Designing an antibody against a Klebsiella S1 motif protein

A phenylalanine on one of the target's strands, surrounded by residues from both antibody chains, is the landmark of this site. The target is an S1 motif domain-containing protein from Klebsiella, possibly just one domain of it, and the binder is an antibody Fv.

Target sequence: MRQIEDFLNFCEVRISGTLDRLGEVFFYSDNVVKTIFIRNSHLGIVDILIEESVLDTVDPNLLVGDEITCVIDIRRDSNSYYPQIWLREIL

Starting design: VH: EVQLQQSGPELVKPGASVKISCKASGYNDTLSYMNWMKQSPEKSLEWIGEIVFQSGGTTDNQKFKAKATLTVDKSSSTAYMQLKSLTSEDSAVYYCARDPFAYWGQGTSVTVSS VL: DIVLTQSPASLAVSLGQRATISCRASESVLTIYNDRLQWYQQKPGQPPKVLIYAGSNLYSGVPARFSGSGSGTDFSLNIHPVEEDDIAMYFCQQGKSPPRTFGGGTKLEIK

Computed backbone of the complex, before any changes:
């Protein structure tokens, strides 16, 4: 059970679209990350960062062209001036 | 814990082919890329190419496209590199590494001798 | 291809002193996220080990006497203070665009 403070700081954001492209795997933010790209009818192409630990939970049979809904966090890496979109899970 | 275990040393004759294996264990991310590098004596490392476990898709260094063929067996989490038409210039230590090269295999020595 | 030029090719340093190794890229390795430039240490008979990623970030478990600096095309690896255990080859690597390329390497010895 999460602490009450976790719920107060929790913001569930969802983005849906077509998986447009699988990106690269690289070092970022003290981590190993992968990008994926989603085509959303309102936002266009959106790049989503995936931490190595989250990447382990992604269905390995995911294909370009699949319709997916991502639960995401929007947060800023300590070395970046702008917030970035991070995957929490794919529904 | 992630481990990459490569097949053992190869001593082969010119003109032969060799197939080097790289088995991933401890952490199996089929959406990751497996990379191969060549390290000749007194030379820097050269990137041969990468392969995606999930699809078998490759990106090859054009320099090695005629020399090396990359494949994967997704069910066993094993990547392979076949080197063909071997010459003395192919004698080197070959490494597999998981992108972005935080995890490396122990290396496979290939010696081509007449 | 992005060519990485390391200097010096060989470096001898007294214990406790500073070693500095440079890496120059023929074109920028900077992306929208970070510089795609890593530093590796390789001891004889062993695979390379990552020391620094994205130009200046210390990889987990690497001693703080290693540090990296630079951005874009010009990068440096610093080792201070140099210890006996630091005798190795060091090289930079770029992951911005294929083919991925490595610097020619720098051999560090204790004087």
């Amino acid at each position: 059970m999460r602490q009450i403070e976790d719920f107060l700081n929790f913001c569930e954001v969802r983005i849906s679209g077509t998986l447009d492209r699988l990106g690269e795997v690289f070092f970022y933010s003290d981590n190993v990350v992968k990008t994926i790209f989603i085509r959303n009818s309102h936002l266009g192409i959106v790049d989503i960062l995936i931490e190595e630990s989250v990447l382990d939970t992604v269905d390995p049979n995911l294909l370009v062209g699949d319709e997916i809904t991502c639960v995401i966090d929007i947060r800023r890496d300590s070395n970046s001036y702008y917030p970035q979109i991070w995957l929490r899970e794919i529904l | 814990e992630v481990q990459l275990q490569q097949s053992g040393p190869e001593l082969v004759k010119p003109g032969a082919s060799v197939k080097i294996s790289c088995k991933a264990s401890g952490y199996n991310d089929t959406l990751s890329y497996m990379n191969w590098m060549k390290q000749s004596p007194e030379k820097s490392l050269e990137w041969i190419g990468e392969i995606v476990f999930q699809s078998g898709g490759t990106t090859d260094n054009q320099k090695f496209k005629a020399k090396a063929t990359l494949t994967v067996d997704k069910s066993s989490s094993t990547a392979y590199m076949q080197l063909k038409s071997l010459t003395s210039e192919d004698s080197a230590v070959y490494y597999c590494a998981r992108d972005p090269f935080a995890y490396w295999g122990q290396g496979t020595s290939v010696t081509v001798s007449s | 291809d992005i060519v990485l030029t390391q200097s010096p090719a060989s470096l001898a340093v007294s214990l406790g002193q500073r070693a500095t190794i440079s890496c120059r890229a023929s074109e920028s390795v900077l992306t929208i996220y970070n510089d795609r430039l890593q530093w590796y240490q390789q001891k004889p008979g062993q695979p390379p080990k990552v020391l620094i990623y994205a130009g200046s970030n210390l990889y987990s478990g690497v001693p703080a006497r290693f540090s990296g600096s630079g951005s874009g095309t010009d990068f440096s690896l610093n080792i201070h203070p140099v210890e006996e255990d630091d005798i190795a080859m060091y090289f930079c690597q770029q992951g911005k665009s294929p083919p991925r390329t490595f610097g020619g390497g720098t051999k560090l010895e204790i004087k």

Binder residues carry the prefix VH or VL, and unprefixed residues, such as that landmark Phe27, are the target's. Numbering runs sequentially along each chain. All structures and outcomes here are computed predictions, and none has been checked by experiment. Each trial mutates the incumbent, the best design so far, and its mutations are carried forward only if the variant takes that place.

Q: What does VH Y27F/S32I do in CDR-H1, where VH Tyr27 grazes Asp56 and VH Ser32 has no lasting contact?

A: Predicted binding is about the same, so the starting design stays. VH Ile32 reaches Leu55, but the pair brings no net gain.

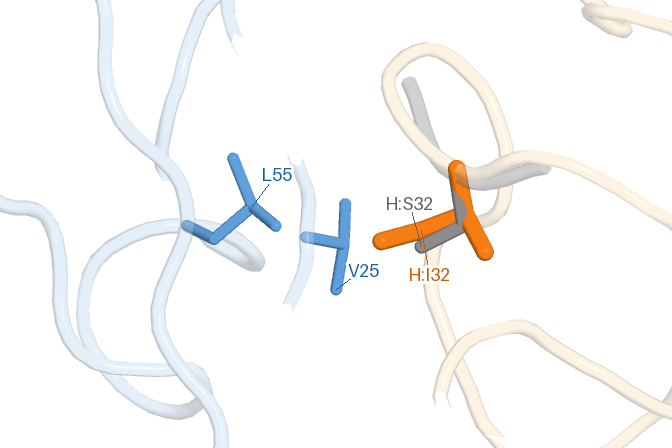
VH S32I near Val25 and Leu55, with the old side chain gray, the new one orange and target residues blue. The close-ups each come from a single predicted structure, whose polar contacts are dashed; some don't hold up in repeat predictions, and the text doesn't count them.

Q: In CDR-H3, VH Asp99 rests on Val25 and VH Tyr103 brushes Glu52. What follows from VH D99E/Y103H?

A: The variant scores level with the incumbent. The longer VH Glu99 still meets Val25, and VH His103 gives up a contact that was probably marginal.

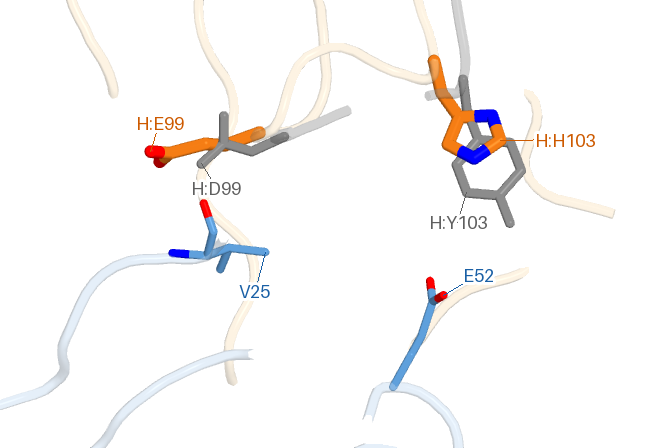
VH D99E/Y103H with Val25 and Glu52.

Q: VH Tyr33 in CDR-H1 hydrogen-bonds to the Gly23 backbone and, like VH Asp99, lies against Val25. How does VH Y33M/D99E fare?

A: Predicted binding is essentially unchanged. VH Met33 only skims Gly23 and Lys34, while VH Glu99 keeps Val25. A new hydrogen bond from VH Asn28 to the Asp56 backbone may offset the lost ring.

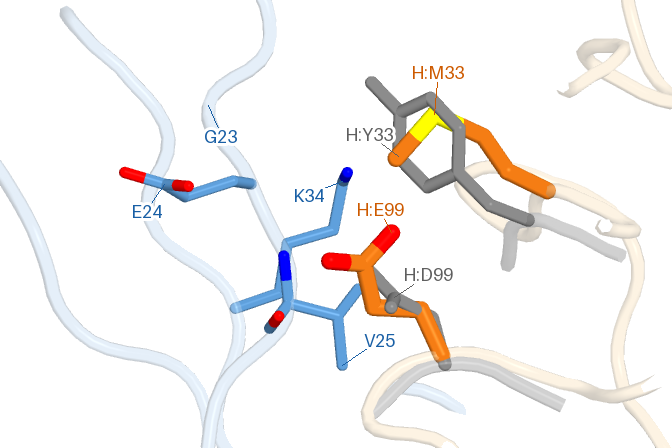
VH Y33M/D99E beside Gly23, Val25 and Lys34.

Q: VL Asn34 in CDR-L1 hydrogen-bonds to the Phe27 backbone, while framework VL Tyr53 contacts Phe27 and hydrogen-bonds to Asp30. What about VL N34D/Y53R?

A: Predicted binding is weaker, and the variant cannot be placed reliably. Aspartate lacks asparagine's hydrogen-bond donor and arginine lacks tyrosine's ring, so either could be responsible.

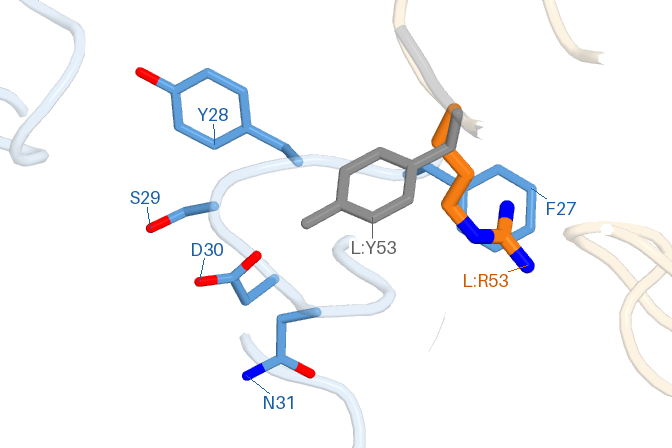
VL Y53R overlaid on the incumbent's pose, near Phe27 and Asp30.

Q: VH Leu31 in CDR-H1 touches Lys34, Leu55 and Val58, and its backbone bonds to Lys34. What if VH L31F accompanies VL N34D, at the asparagine bonded to Phe27?

A: This variant is predicted to bind more weakly, again with no trustworthy pose. Suspicion falls on VL N34D, shared with the previous trial, though it is never tested alone.

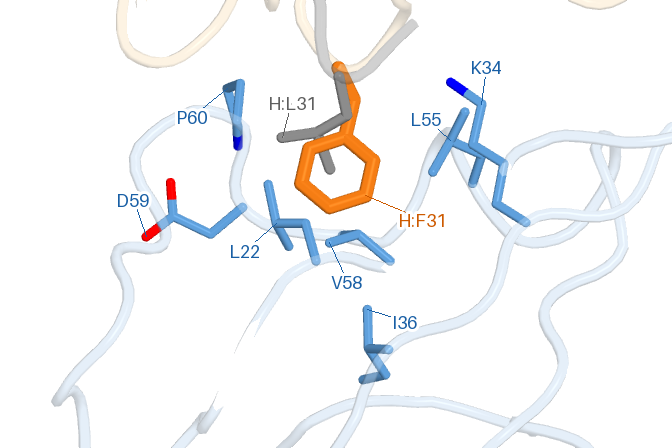
VH L31F among Leu22, Lys34, Leu55 and Val58.

Q: VH Phe101 in CDR-H3 makes no stable contact, whereas VL Tyr53 engages Phe27 and Asp30. What comes of VH F101L with VL Y53I?

A: It scores about even with the incumbent. VL Ile53 touches both residues without the hydrogen bonds, VH Leu101 grazes Phe27, and VH Tyr33 loses Gly23 and Val25. The bonds to Asp30 seem dispensable here.

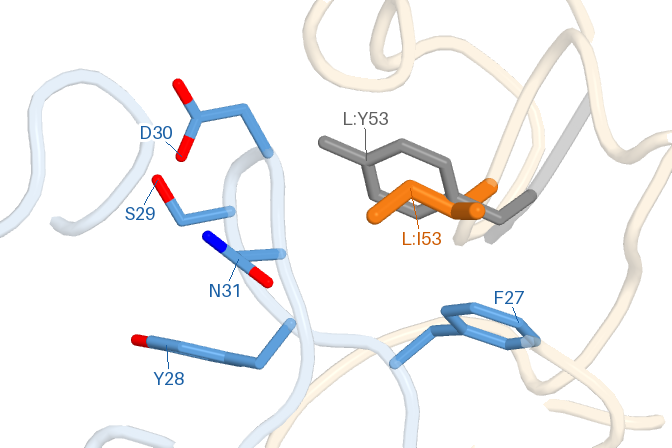
VL Y53I beside Phe27, Tyr28 and Asp30.

Q: What does VH L31F/V52E do, with VH Leu31 against Lys34, Leu55 and Val58, and VH Val52 in CDR-H2 lacking a regular partner?

A: It is predicted to bind more tightly and becomes the incumbent. VH Phe31 keeps the leucine's contacts and adds Leu22 and Leu62, while VH Glu52 just reaches Leu22. The larger ring plausibly fills this hydrophobic patch better, although the glutamate may contribute.

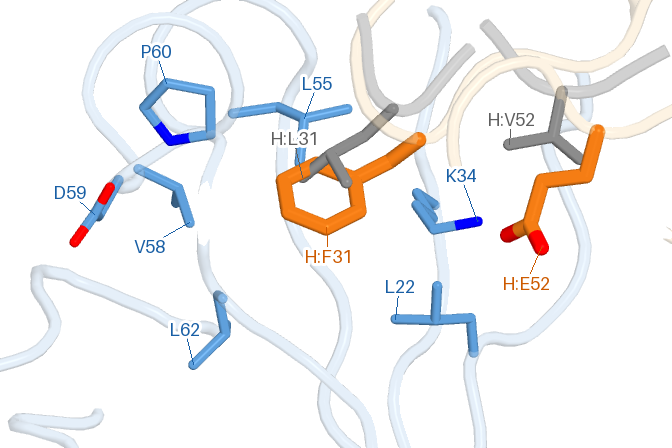
VH L31F/V52E with Leu22, Leu55, Val58 and Leu62.

Q: In CDR-H3, VH Pro100 sits on Phe26, Phe27 and Val32, and VH Ala102 on Phe27. What is the effect of VH P100V/A102D?

A: Predicted binding is much stronger, and both mutations are kept. VH Val100 adds Val25, and VH Asp102 holds Phe27 despite the like charge of nearby Glu52. The pose shifts: VH Asn28 bonds to the Leu55 and Val58 backbones, while VH Phe31 stops packing against Leu22 and Lys34. Replacing the rigid proline may let the antibody settle better, but the two effects are not separated.

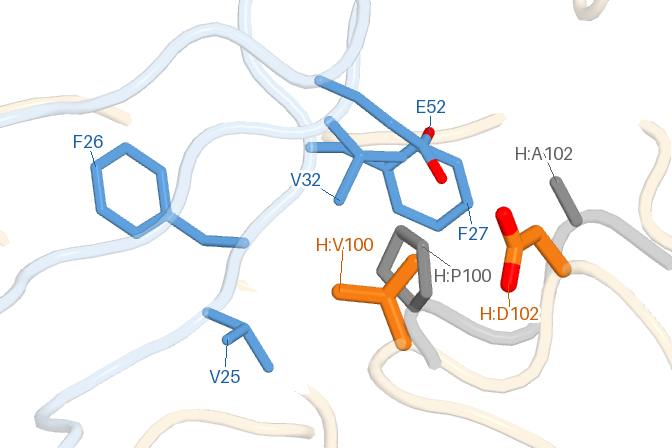
VH P100V/A102D with Val25, Phe26, Phe27, Val32 and Glu52.

Q: VH Ser32 now brushes Leu22 and Lys34, and VH Gln54 in CDR-H2 hydrogen-bonds to the Leu62 backbone. How does VH S32L/Q54N compare?

A: It scores below the incumbent. VH Leu32 finds no steady partner, VH Asn54 only grazes Pro60, and VH Glu52 loses a bond to the Leu22 backbone. The shorter amide probably cannot reach Leu62.

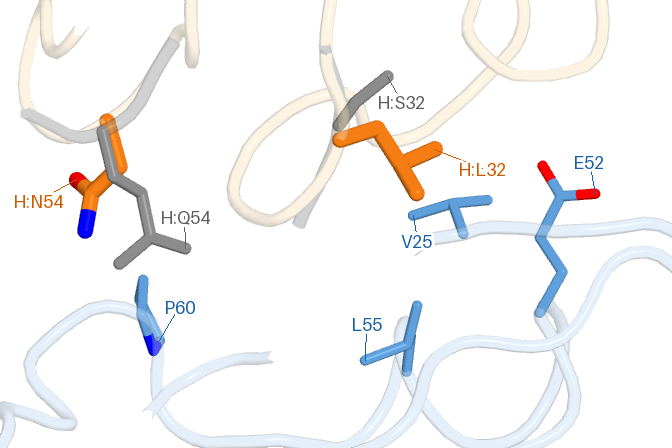
VH S32L/Q54N near Leu55 and Pro60, with the old binder overlaid on the new pose.

Q: VH Phe31 now nestles among Leu19, Ile36, Ile50, Leu55 and Ile90, and VH Asp102 lies by Phe27 and Glu52. What happens with VH F31L/D102A?

A: These reversions are predicted to weaken binding greatly. VH Leu31 reaches only Leu22, Ile36 and Leu55. VH Ala102 keeps Phe27, but the salt bridge from VH Arg98 to Glu52 disappears. Poorer filling of the hydrophobic pocket and the lost bridge may both matter.

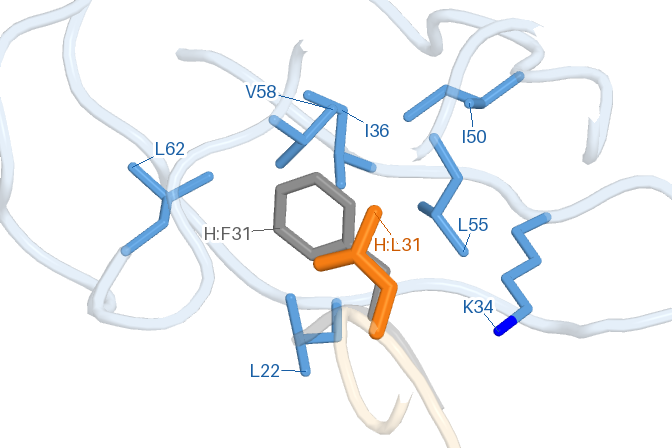
VH F31L among Leu22, Ile36, Ile50 and Leu55.

Q: VH Gln54 bonds to the Leu62 backbone, and VL Tyr59 in CDR-L2 leans on Phe27. What about VH Q54I with VL Y59L?

A: The pair scores above the incumbent and replaces it. VH Ile54 spreads across Leu19, Leu22, Leu62, Leu63 and Val64, VH Ser32 gains a bond to Lys34, and VL Leu59 scarcely meets Phe27. Nonpolar packing likely suits this patch better than the glutamine's hydrogen bond.

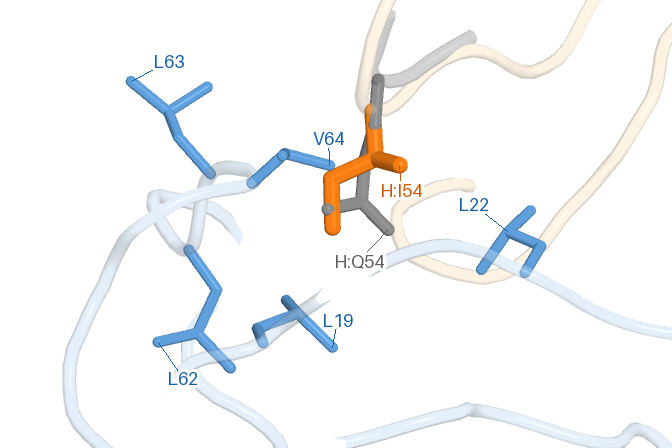
VH Q54I with Leu19, Leu22, Leu62, Leu63 and Val64.

Q: VH Tyr33 bonds to the Leu22 and Gly23 backbones and covers Val25, while VL Gln38 touches Phe27. What does VH Y33H with VL Q38D do?

A: Predicted binding is far weaker, and no dependable pose emerges. Histidine may fall short of those backbones, or a charge beside Phe27 may be costly to bury.

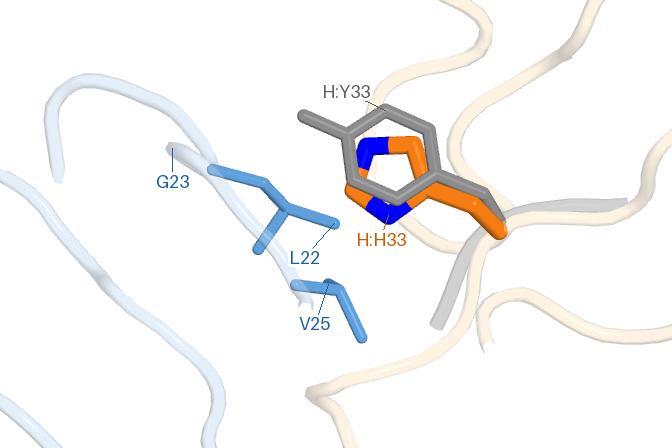
VH Y33H overlaid on the incumbent's pose, by Leu22, Gly23 and Val25.

Q: VH Y33W/D99H changes that same tyrosine and VH Asp99, which touches Val25 and now forms a salt bridge with Lys34. What results?

A: The variant scores far below the incumbent. VH Trp33 contacts Glu24 and Val25 without the backbone bonds, and VH His99 keeps Val25 without the bridge. Since the earlier VH Y33M/D99E is neutral, tryptophan's bulk or the missing charge may matter more than losing tyrosine itself.

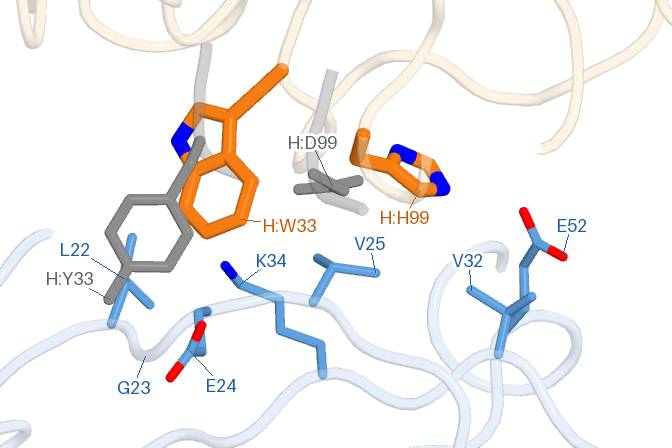
VH Y33W/D99H near Gly23, Glu24, Val25 and Lys34.

Q: VH Ile54 covers the patch around Leu63, and VH Val100 touches Val25, Phe26, Phe27 and Val32. How does VH I54L/V100I fare?

A: Predicted binding hardly moves, and the incumbent stays. VH Leu54 trades Leu22 and Leu62 for Arg21, and VH Ile100 keeps the valine's partners. Both sites appear to accept similar aliphatic shapes.

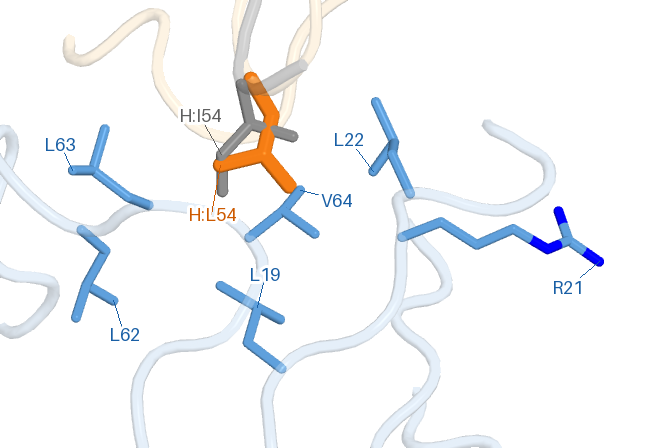
VH I54L with Leu19, Arg21, Leu63 and Val64.

Q: VH Phe31 occupies the pocket lined by Ile36, Ile50 and Ile90, and VL Tyr53 contacts Phe27 and bonds to Asp30. What follows from VH F31Y with VL Y53F?

A: The variant is predicted to bind much more weakly. VH Tyr31 loses Leu19, Ile50 and Ile90, while VL Phe53 contacts Phe27 and Ser29 but leaves Asp30. Losing the Asp30 bonds is tolerated in the earlier VL Y53I variant, so a hydroxyl in the nonpolar pocket is the likelier cause.

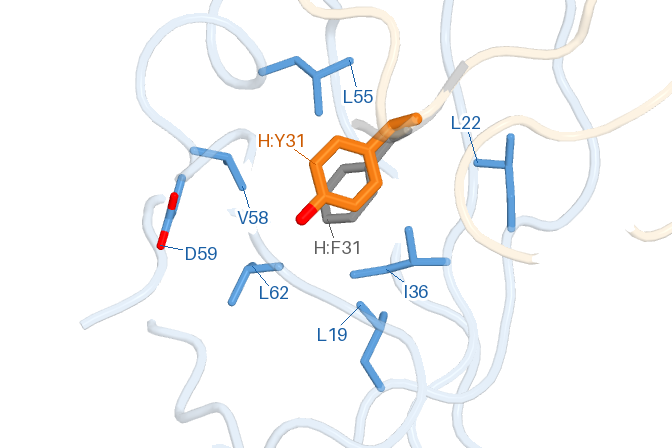
VH F31Y among Leu19, Leu22, Ile36 and Leu55.

Q: VH Glu52 rests against Leu22, and VL Asn34 bonds to the Phe27 backbone. What comes of VH E52D with VL N34G?

A: Predicted binding is far weaker. VH Asp52 hardly reaches Leu22, VL Gly34 makes no lasting contact, and VH Asn28 loses its bonds to Leu55 and Val58. Every variant lacking VL Asn34 scores lower, suggesting that its bond matters, though each carries another mutation.

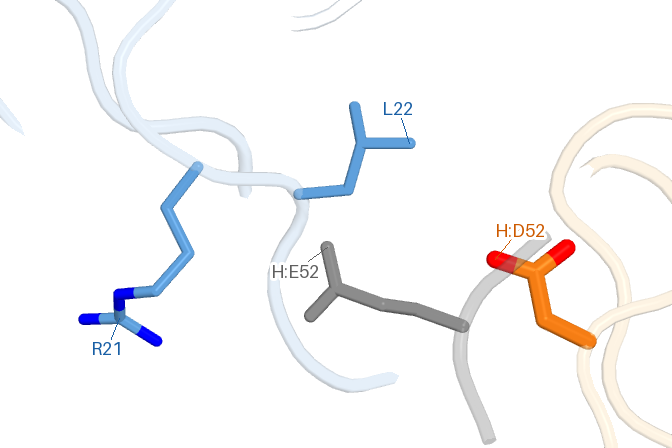
VH E52D beside Arg21 and Leu22.

Q: VH Asp29 in CDR-H1 has no regular target partner, and VH Ser55 in CDR-H2 touches Val64. What does VH D29I/S55Q do?

A: It is predicted to strengthen binding and becomes the incumbent. VH Ile29 still lacks a partner and VH Gln55 still touches Val64, so their own contacts do not explain the gain. Elsewhere, VH Phe31 and framework VH Lys74 pick up Leu62, while some contacts lapse, including VH Phe31's backbone bond to Lys34.

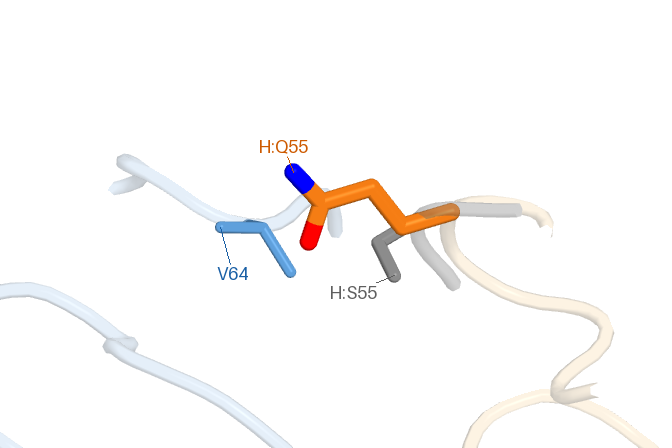
VH S55Q next to Val64.

Q: VH Glu52 now skims Leu22, and VH Val100 remains on Val25, Phe26, Phe27 and Val32. What about VH E52L/V100Y?

A: It scores far below the incumbent. VH Leu52 settles against Leu22, but VH Tyr100 loses Phe26 and VH Asp102 comes off Phe27. Tyrosine may be too large for a site that accepts valine and isoleucine.

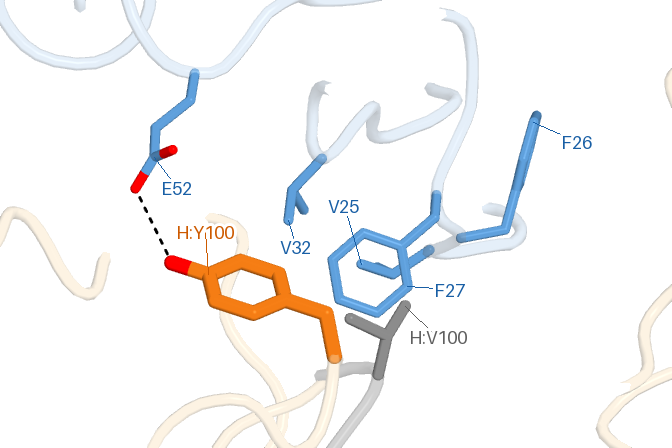
VH V100Y with Val25, Phe26, Phe27 and Val32.

The best design overall carries VH D29I/L31F/V52E/Q54I/S55Q/P100V/A102D and VL Y59L. It is predicted to bind far more tightly than the start, through a confidently modelled interface.

Final design: VH: EVQLQQSGPELVKPGASVKISCKASGYNITFSYMNWMKQSPEKSLEWIGEIEFIQGGTTDNQKFKAKATLTVDKSSSTAYMQLKSLTSEDSAVYYCARDVFDYWGQGTSVTVSS VL: DIVLTQSPASLAVSLGQRATISCRASESVLTIYNDRLQWYQQKPGQPPKVLIYAGSNLLSGVPARFSGSGSGTDFSLNIHPVEEDDIAMYFCQQGKSPPRTFGGGTKLEIK

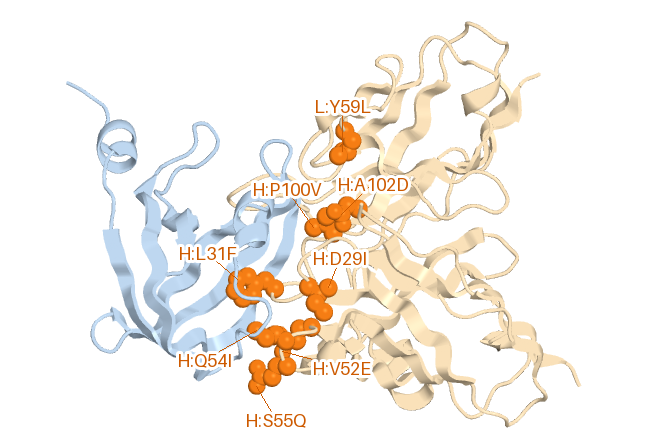
The final complex, with the target pale blue, the binder pale orange and the mutated side chains as orange spheres.

The predictions favor a binder that covers the target's hydrophobic patches with well-sized side chains, though paired mutations make each assignment an inference. That means phenylalanine at VH 31 for the pocket around Ile36, Ile50 and Leu55, isoleucine or leucine at VH 54 against Leu63 and Val64, and valine or isoleucine at VH 100 against Val25, Phe26, Phe27 and Val32, accompanied by VH Asp102.

Around this core, the favored design has VL Asn34, VH Asn28 and VH Tyr33 bonding to the target's backbone. Salt bridges join VH Arg98 to Glu52, VH Asp99 to Lys34 and VL Arg36 to Glu24.

The predictions argue against leucine or tyrosine at VH 31, tyrosine at VH 100 and replacing VL Asn34. They also disfavor the variants that pair histidine or tryptophan at VH 33 with an acid at VL 38 or loss of the acid at VH 99.